User: My target is a bacterial TnsA endonuclease N-terminal domain-containing protein, possibly just one domain of it, and my binder is a nanobody.

Target sequence: MRNDKNHAGRCTKQTFSKHPGVCRTFSPLQLAYAQQLEEDLGIKEFRSNVPLQDFPLTDGSYTTDFLYTRSDGDMAVRECVYRKKLSLPRTGQLLDASRDYWLRHGITDWAIVIETEDSANAEE

Starting nanobody: QLQLVESGGGLVQAGGSLRLSCTASGSADLMGWFRQGPGKEREFVAYIFEPLGIIYYADSVKGRFTISRDNAKNTLYLQMNSLKSEDTAVYYCAAKDPARGGEEVWGKGTRVTVSS

Here is the predicted structure of the unmutated complex.
């Protein structure tokens, strides 16, 4: 979950065998989940930072954290969000809009990813 | 109810090219190709997510196969170049039907045989 206009511009660049091209991540949580997808034998390919078009609630600028293909060929979406942000009404609105966007486009396996204890301490 | 019809399969020599087509009876944003070789499990080949132009390829076909779509005709294509005997399979078109909550829909398949 990321609005490009609110983005700080800083990212980590890394190469993963399951990710086409250079994988950019904009938080420790996003990087940790990319590493998890790379190690997951059930995942064939993933993409980070998928820009959505015609997204409601923004100036059309919204980025989904992960879109990936499972070994059975089915696709899934994951939105990375820190626990402290979940109490904000704006976060709920964006997550609901993301889920509705992907469902409308045929992807029903949608979920959020929250931090572990280690990644929670790395949040800026 | 979304229906998918594949065509374009046939016999081709190794190193050759073939283009598969899949005509859909309606609009689907997420479409792709799978294949099942003799005695093997069905495997992913390529997907396209049309609204964002997102395309995925299996590693075994990257650089040789190209997926594309003609939205005016609701037709999905798979251009297969530099074909190998390992590409011999029944090729299936698949889509997620947005009107049925993303239910997966499959075509009947089209056979590709690559001779050495």
């Amino acid at each position: 979950m990321r609005n490009d206009k609110n983005h700080a511009g800083r990212c980590t660049k890394q190469t993963f065998s399951k990710h086409p091209g250079v994988c950019r991540t904009f938080s420790p949580l996003q990087l940790a989940y990319a590493q998890q997808l790379e190690e997951d034998l059930g995942i064939k390919e993933f993409r980070s930072n998928v820009p959505l078009q015609d997204f409601p609630l923004t100036d059309g600028s919204y980025t989904t954290d992960f879109l990936y293909t499972r070994s059975d060929g089915d696709m899934a979406v994951r939105e990375c969000v820190y626990r402290k942000k979940l109490s904000l009404p704006r976060t709920g609105q964006l997550l609901d809009a993301s889920r509705d966007y992907w469902l409308r486009h045929g992807i029903t396996d949608w979920a959020i990813v929250i931090e572990t204890e280690d990644s929670a301490n790395a949040e800026e | 109810q979304l229906q998918l019809v594949e065509s374009g399969g046939g016999l081709v020599q190794a190193g050759g090219s073939l283009r598969l087509s899949c005509t859909a009876s309606g609009s689907a944003d997420l479409m792709g190709w799978f294949r099942q070789g003799p005695g093997k499990e069905r495997e992913f080949v390529a997907y396209i997510f049309e609204p964002l132009g997102i395309i995925y390829y299996a590693d075994s076909v990257k650089g040789r196969f190209t997926i594309s779509r003609d939205n005016a005709k609701n037709t999905l294509y798979l251009q297969m170049n530099s074909l190998k005997s390992e590409d011999t399979a029944v090729y299936y078109c698949a889509a997620k039907d947005p009107a049925r909550g993303g239910e997966e829909v499959w075509g009947k398949g089209t056979r590709v045989t690559v001779s050495s």

Where is the site?

Expert: It spans target strands carrying Lys44, Glu45, Arg47, Leu67, Thr69 and Gly73 through Met75, a helical stretch from Trp102 through His105, and loop residues including Val50 and Gly106 through Thr108. Numbering is sequential along each chain, not by an antibody scheme. All structures and binding effects here are computed, not measured.

User: What happens with binder Asp29 to Ser and Phe49 to Val?

Expert: This candidate is a poorer predicted binder, so the start remains the working design. Originally, Asp29 hydrogen-bonds to target His105, and Phe49 rests against target Trp102 and His105. The candidate cannot be placed reliably. Losing the aromatic ring may be the cost, but the two changes are not separated.

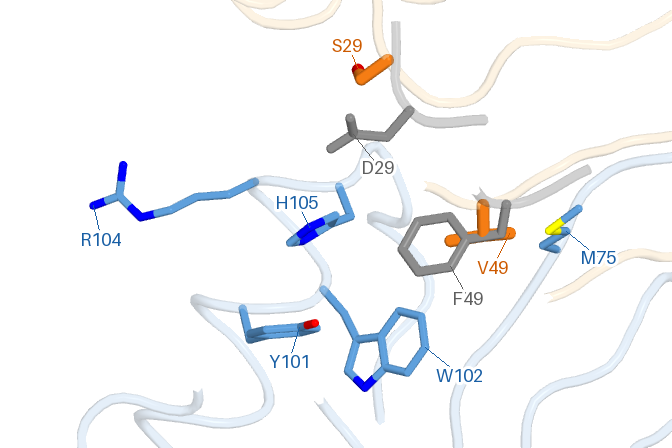
Phe49 to Val and Asp29 to Ser near target Met75, Trp102 and His105, with old side chains gray, new ones orange and target residues blue. The close-ups each come from a single predicted structure, whose polar contacts are dashed; only those that persist from model to model count as bonds in the text.

User: What about Leu30 to Tyr?

Expert: It is predicted to be advantageous and enters the working design. Leucine touches only target Met75. Tyrosine keeps that contact, reaches target Ile107 and hydrogen-bonds to the backbone of target Gly73 and Met75. A ring tipped with a hydroxyl seems to suit a spot where nonpolar side chains lie beside available backbone groups.

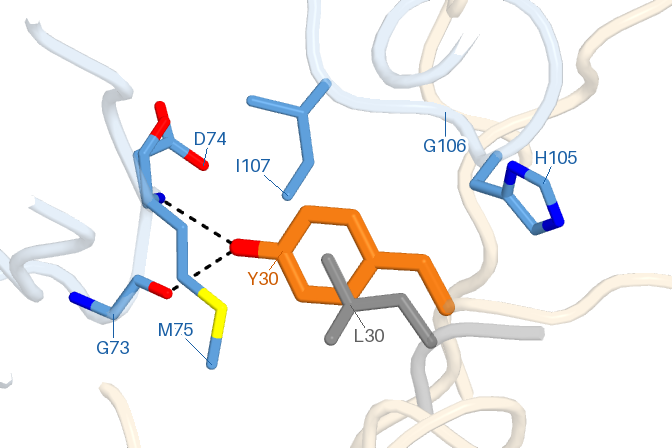
Leu30 to Tyr, with target Gly73, Met75 and Ile107.

User: And Ile54 to Gln with Lys96 to Glu?

Expert: The calculation strongly disfavors the pair, and neither is kept. Ile54 lies against target Arg47, while Lys96 forms a salt bridge with target Asp74 and touches target Gly106. No dependable arrangement emerges for the candidate. Glutamate might repel that aspartate, and glutamine might fit the nonpolar stem of the arginine less well.

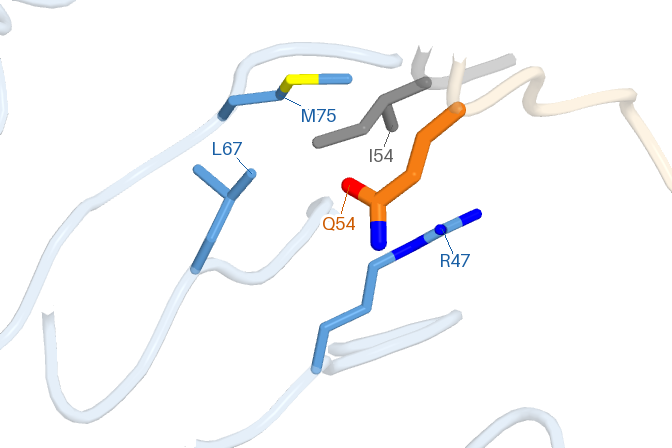
Ile54 to Gln, laid onto the earlier design's pose, with target Arg47, Leu67 and Met75.

User: How do Leu52 to Val and Gly101 to Leu fare?

Expert: They give a better predicted binder, and both carry forward. Binder position 52 trades target Trp102 for Val50. Gly101 only grazes target Leu103 and Thr108, whereas the new leucine settles against Leu103. Binder Ile54 also gains contact with target Leu67. Added hydrophobic contact is a plausible cause, though neither change can be credited alone.

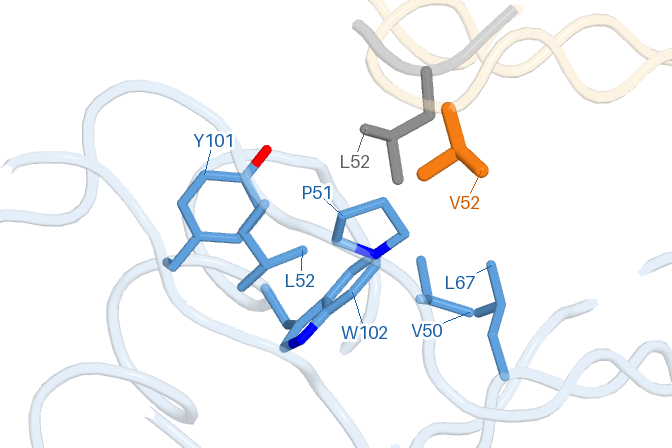
Leu52 to Val, with target Val50, Leu67 and Trp102.

User: What about Phe49 to Asn with Ile54 to Glu?

Expert: This is predicted to be very damaging, so the working design stands. Phe49 sits among target Met75, Trp102, His105 and Ile107, and Ile54 meets target Arg47 and Leu67. The candidate's placement is uncertain. Polar replacements probably suit this largely nonpolar surface poorly, even with an arginine nearby for glutamate.

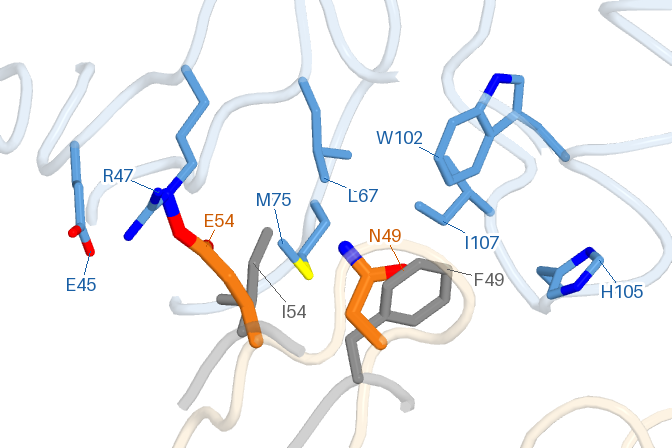
Phe49 to Asn and Ile54 to Glu, with target Arg47, Leu67, Met75 and Trp102.

User: And Tyr56 to Ala?

Expert: It is disfavored by the calculation and dropped. Tyrosine lies across target Lys44, Glu45 and Thr69, while alanine makes no lasting contact. Binder Tyr30 also loses touch with target Gly106. A new salt bridge from binder Asp59 to target Lys44 apparently cannot replace the ring's broad coverage.

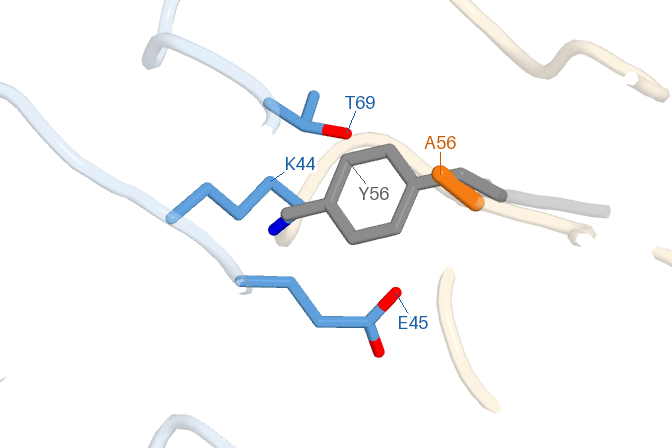
Tyr56 to Ala, with target Lys44, Glu45 and Thr69.

User: What do Val52 to Leu and Glu104 to Lys do?

Expert: The calculation favors them, and both join the working design. Leucine reaches target Trp102 as well as Val50. Binder Glu104 puts a negative charge near target Asp74, so lysine may relieve repulsion despite only brushing it. Elsewhere, binder Lys96 gains a hydrogen bond to the target Gly106 backbone, while binder Tyr30 loses its bond to target Met75 and its contacts with Gly106 and Ile107. Either change could account for the net gain.

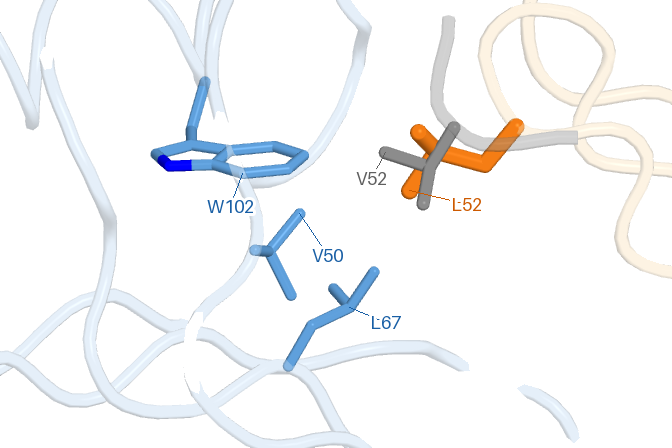
Val52 to Leu, with target Val50, Leu67 and Trp102.

User: How about Asp29 to His with Pro51 to Ser?

Expert: That is a much poorer predicted binder and is set aside. Histidine still touches target His105 but lacks aspartate's hydrogen bond to it. Serine replaces proline's packing against the same residue with a hydrogen bond. This exchange hardly explains so large a drop; proline's restraint on the loop may matter.

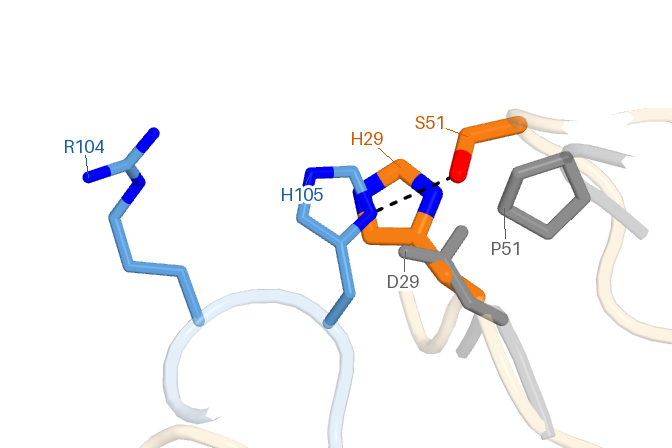
Asp29 to His and Pro51 to Ser, with target Arg104 and His105.

User: And Asp29 to Ser with Lys96 to Asn?

Expert: The pair is predicted to be advantageous, and both are kept. Serine preserves the hydrogen bond and packing with target His105. Asparagine keeps both kinds of contact with target Gly106 but gives up the salt bridge to target Asp74, so the contacts do not explain the gain. Asp29 to Ser also appears in the disfavored candidate with Phe49 to Val, a reminder that a pair's outcome does not judge each member.

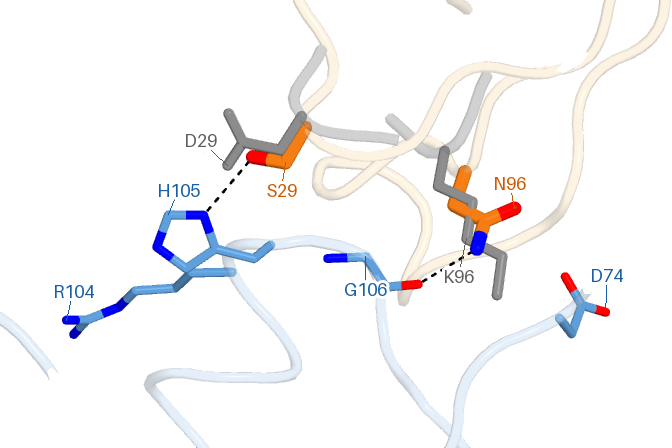
Lys96 to Asn and Asp29 to Ser, with target Asp74, His105 and Gly106.

User: What happens with Phe49 to Leu and Leu101 to Val?

Expert: They are strongly disfavored by the calculation and left out. Phenylalanine touches target Met75, Trp102, His105 and Ile107, but leucine retains only Met75. Binder Ser29 also loses its hydrogen bond to target His105. Valine keeps target Leu103 and adds Thr108, and binder Ile55 gains a backbone hydrogen bond to target Arg47. The missing ring therefore looks the likelier cause.

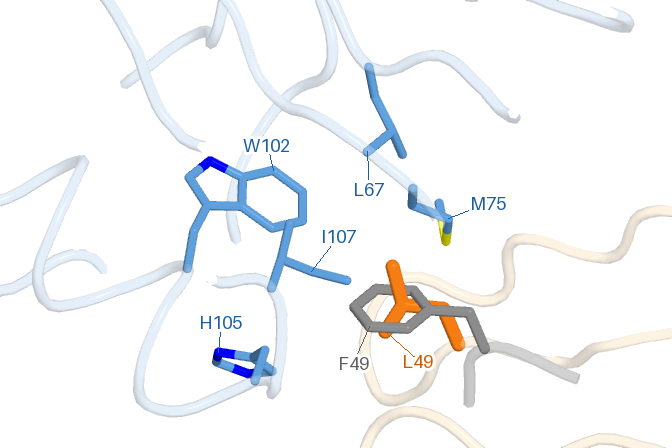
Phe49 to Leu, with target Met75, Trp102, His105 and Ile107.

User: What about Leu52 to Val with Asn96 to Lys?

Expert: This candidate is a poorer predicted binder, so nothing carries forward. Valine holds target Val50 but loses Trp102, and binder Pro98 loses target Arg104. Lysine restores the salt bridge to target Asp74, apparently without making up for that packing. Salt bridges often yield little because both charges must shed water.

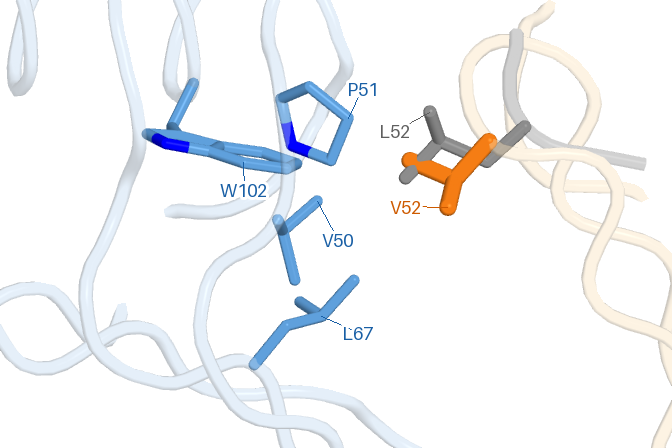
Leu52 to Val, with target Val50 and Trp102.

User: And Gly102 to Leu?

Expert: It is predicted to be tolerated, with no clear gain, so glycine stays. Glycine skims target Leu103, Gly106 and Thr108, and leucine finds no consistent partner. Binder Asn96 gains a hydrogen bond to target Asp74, and binder Leu101 reaches target Thr108, to little apparent effect.

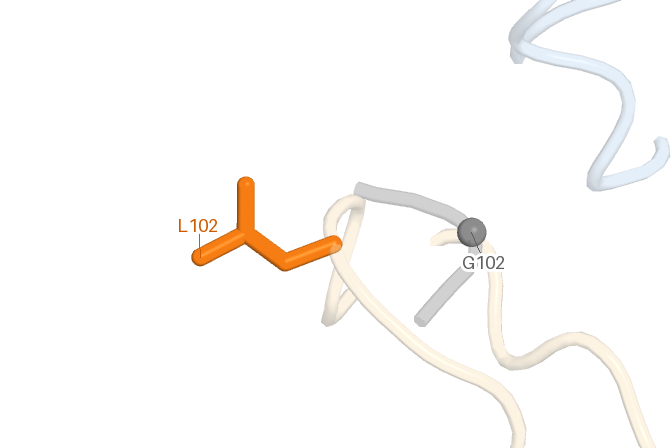
Gly102 to Leu, with the old binder laid onto the new pose and no target residue close enough to draw.

User: How do Tyr30 to Glu and Tyr56 to Gly fare?

Expert: They make a far poorer predicted binder, and both tyrosines stay. Tyr30 bonds to the target Gly73 backbone and leans on Met75, while Tyr56 covers target Lys44, Glu45 and Thr69. The candidate has no trustworthy docking, plausibly because it removes rings from two separate patches.

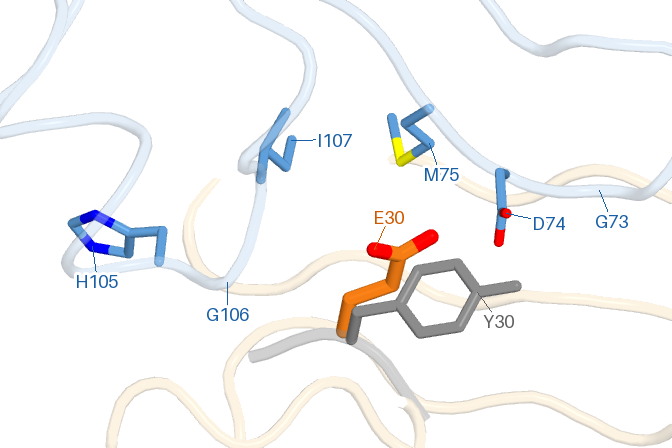
Tyr30 to Glu, with target Gly73, Asp74 and Met75.

User: What about Tyr30 to Arg with Ile54 to Gln?

Expert: This is predicted to be highly damaging and is not adopted. It replaces the tyrosine against target Gly73 and Met75 and the isoleucine against target Arg47, and the new contacts cannot be assigned reliably. Flexible polar side chains may pack less well here. Both candidates containing Gln54 fare badly, but neither isolates it.

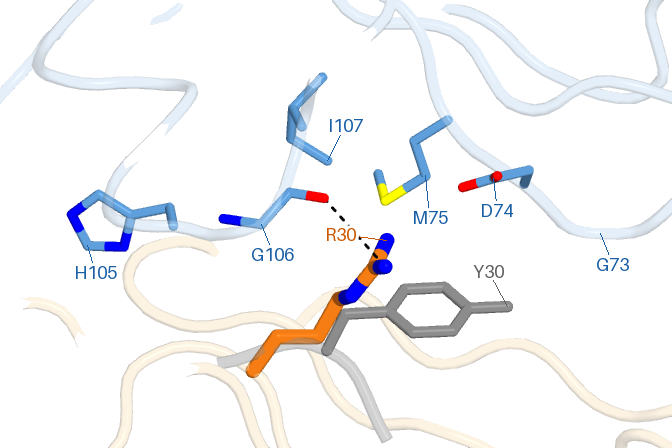
Tyr30 to Arg, with target Gly73, Asp74 and Met75.

User: And Pro51 to Arg?

Expert: The calculation strongly disfavors it, so proline remains. Proline nestles against target His105, whereas the arginine candidate finds no convincing position. A long, charged side chain may fit poorly, or the loop may need proline's rigidity, which would also agree with the candidate containing Ser51.

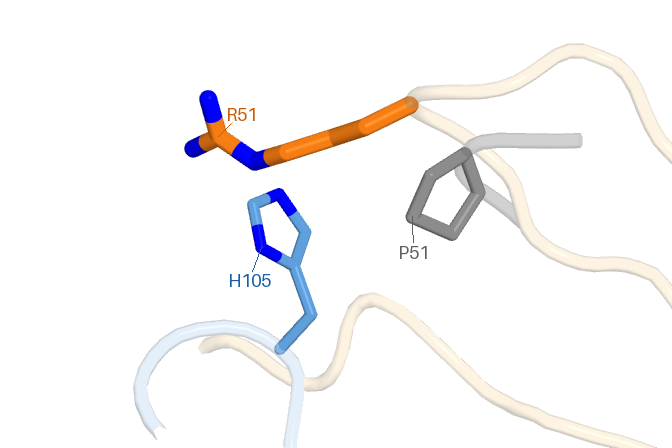
Pro51 to Arg, with target His105.

User: What do Asn96 to Tyr and Pro98 to Glu do?

Expert: They are predicted to be severely damaging, and neither is kept. Tyrosine still touches target Gly106 but loses asparagine's hydrogen bond to its backbone, instead bonding to and pressing against target Asp74. Glutamate retains proline's contact with target Arg104 and adds His105. Contacts alone do not explain the size of the loss; altered loop shape might contribute.

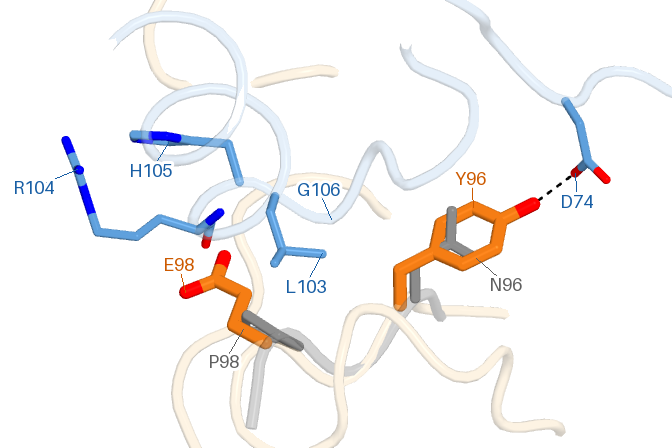
Asn96 to Tyr and Pro98 to Glu, with target Asp74, Arg104, His105 and Gly106.

User: Which design comes out best overall?

Expert: The working design carrying Asp29 to Ser, Leu30 to Tyr, Lys96 to Asn, Gly101 to Leu and Glu104 to Lys, with position 52 back at leucine. It is a far better predicted binder than the start, and its interface is modelled with confidence.

Final sequence: QLQLVESGGGLVQAGGSLRLSCTASGSASYMGWFRQGPGKEREFVAYIFEPLGIIYYADSVKGRFTISRDNAKNTLYLQMNSLKSEDTAVYYCAANDPARLGEKVWGKGTRVTVSS

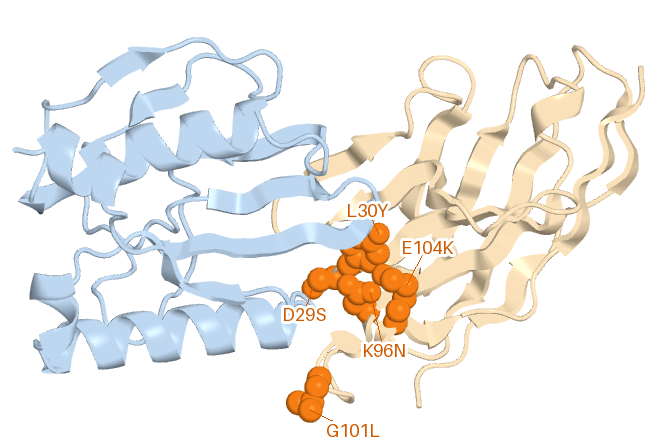
The whole final complex, with the target pale blue, the binder pale orange and side chains that differ from the start as orange spheres.

User: What does this target want from a binder?

Expert: The predictions favor aromatic binder residues: Phe49 against target Met75, Trp102, His105 and Ile107; Tyr30 against target Met75 and bonded to the Gly73 backbone; and Tyr56 across target Lys44, Glu45 and Thr69. They also favor binder Pro51 against target His105. Single changes support the two tyrosines and the proline, while support for Phe49 comes from pairs. Binder Phe44 and Tyr47 add contacts but are never varied.

Paired changes also suggest nonpolar side chains around these: binder Leu52 on target Val50 and Trp102, Ile54 on target Arg47, Pro98 on target Arg104 and Leu101 on target Leu103. Small polar binder residues, Ser29 and Asn96, supply hydrogen bonds to target His105 and the Gly106 backbone. Binder Lys104 forms a salt bridge with target Asp74 in the final model.

The predictions argue against shrinking the tested aromatics, replacing the interface prolines, making binder position 54 polar or placing negative charge near target Asp74.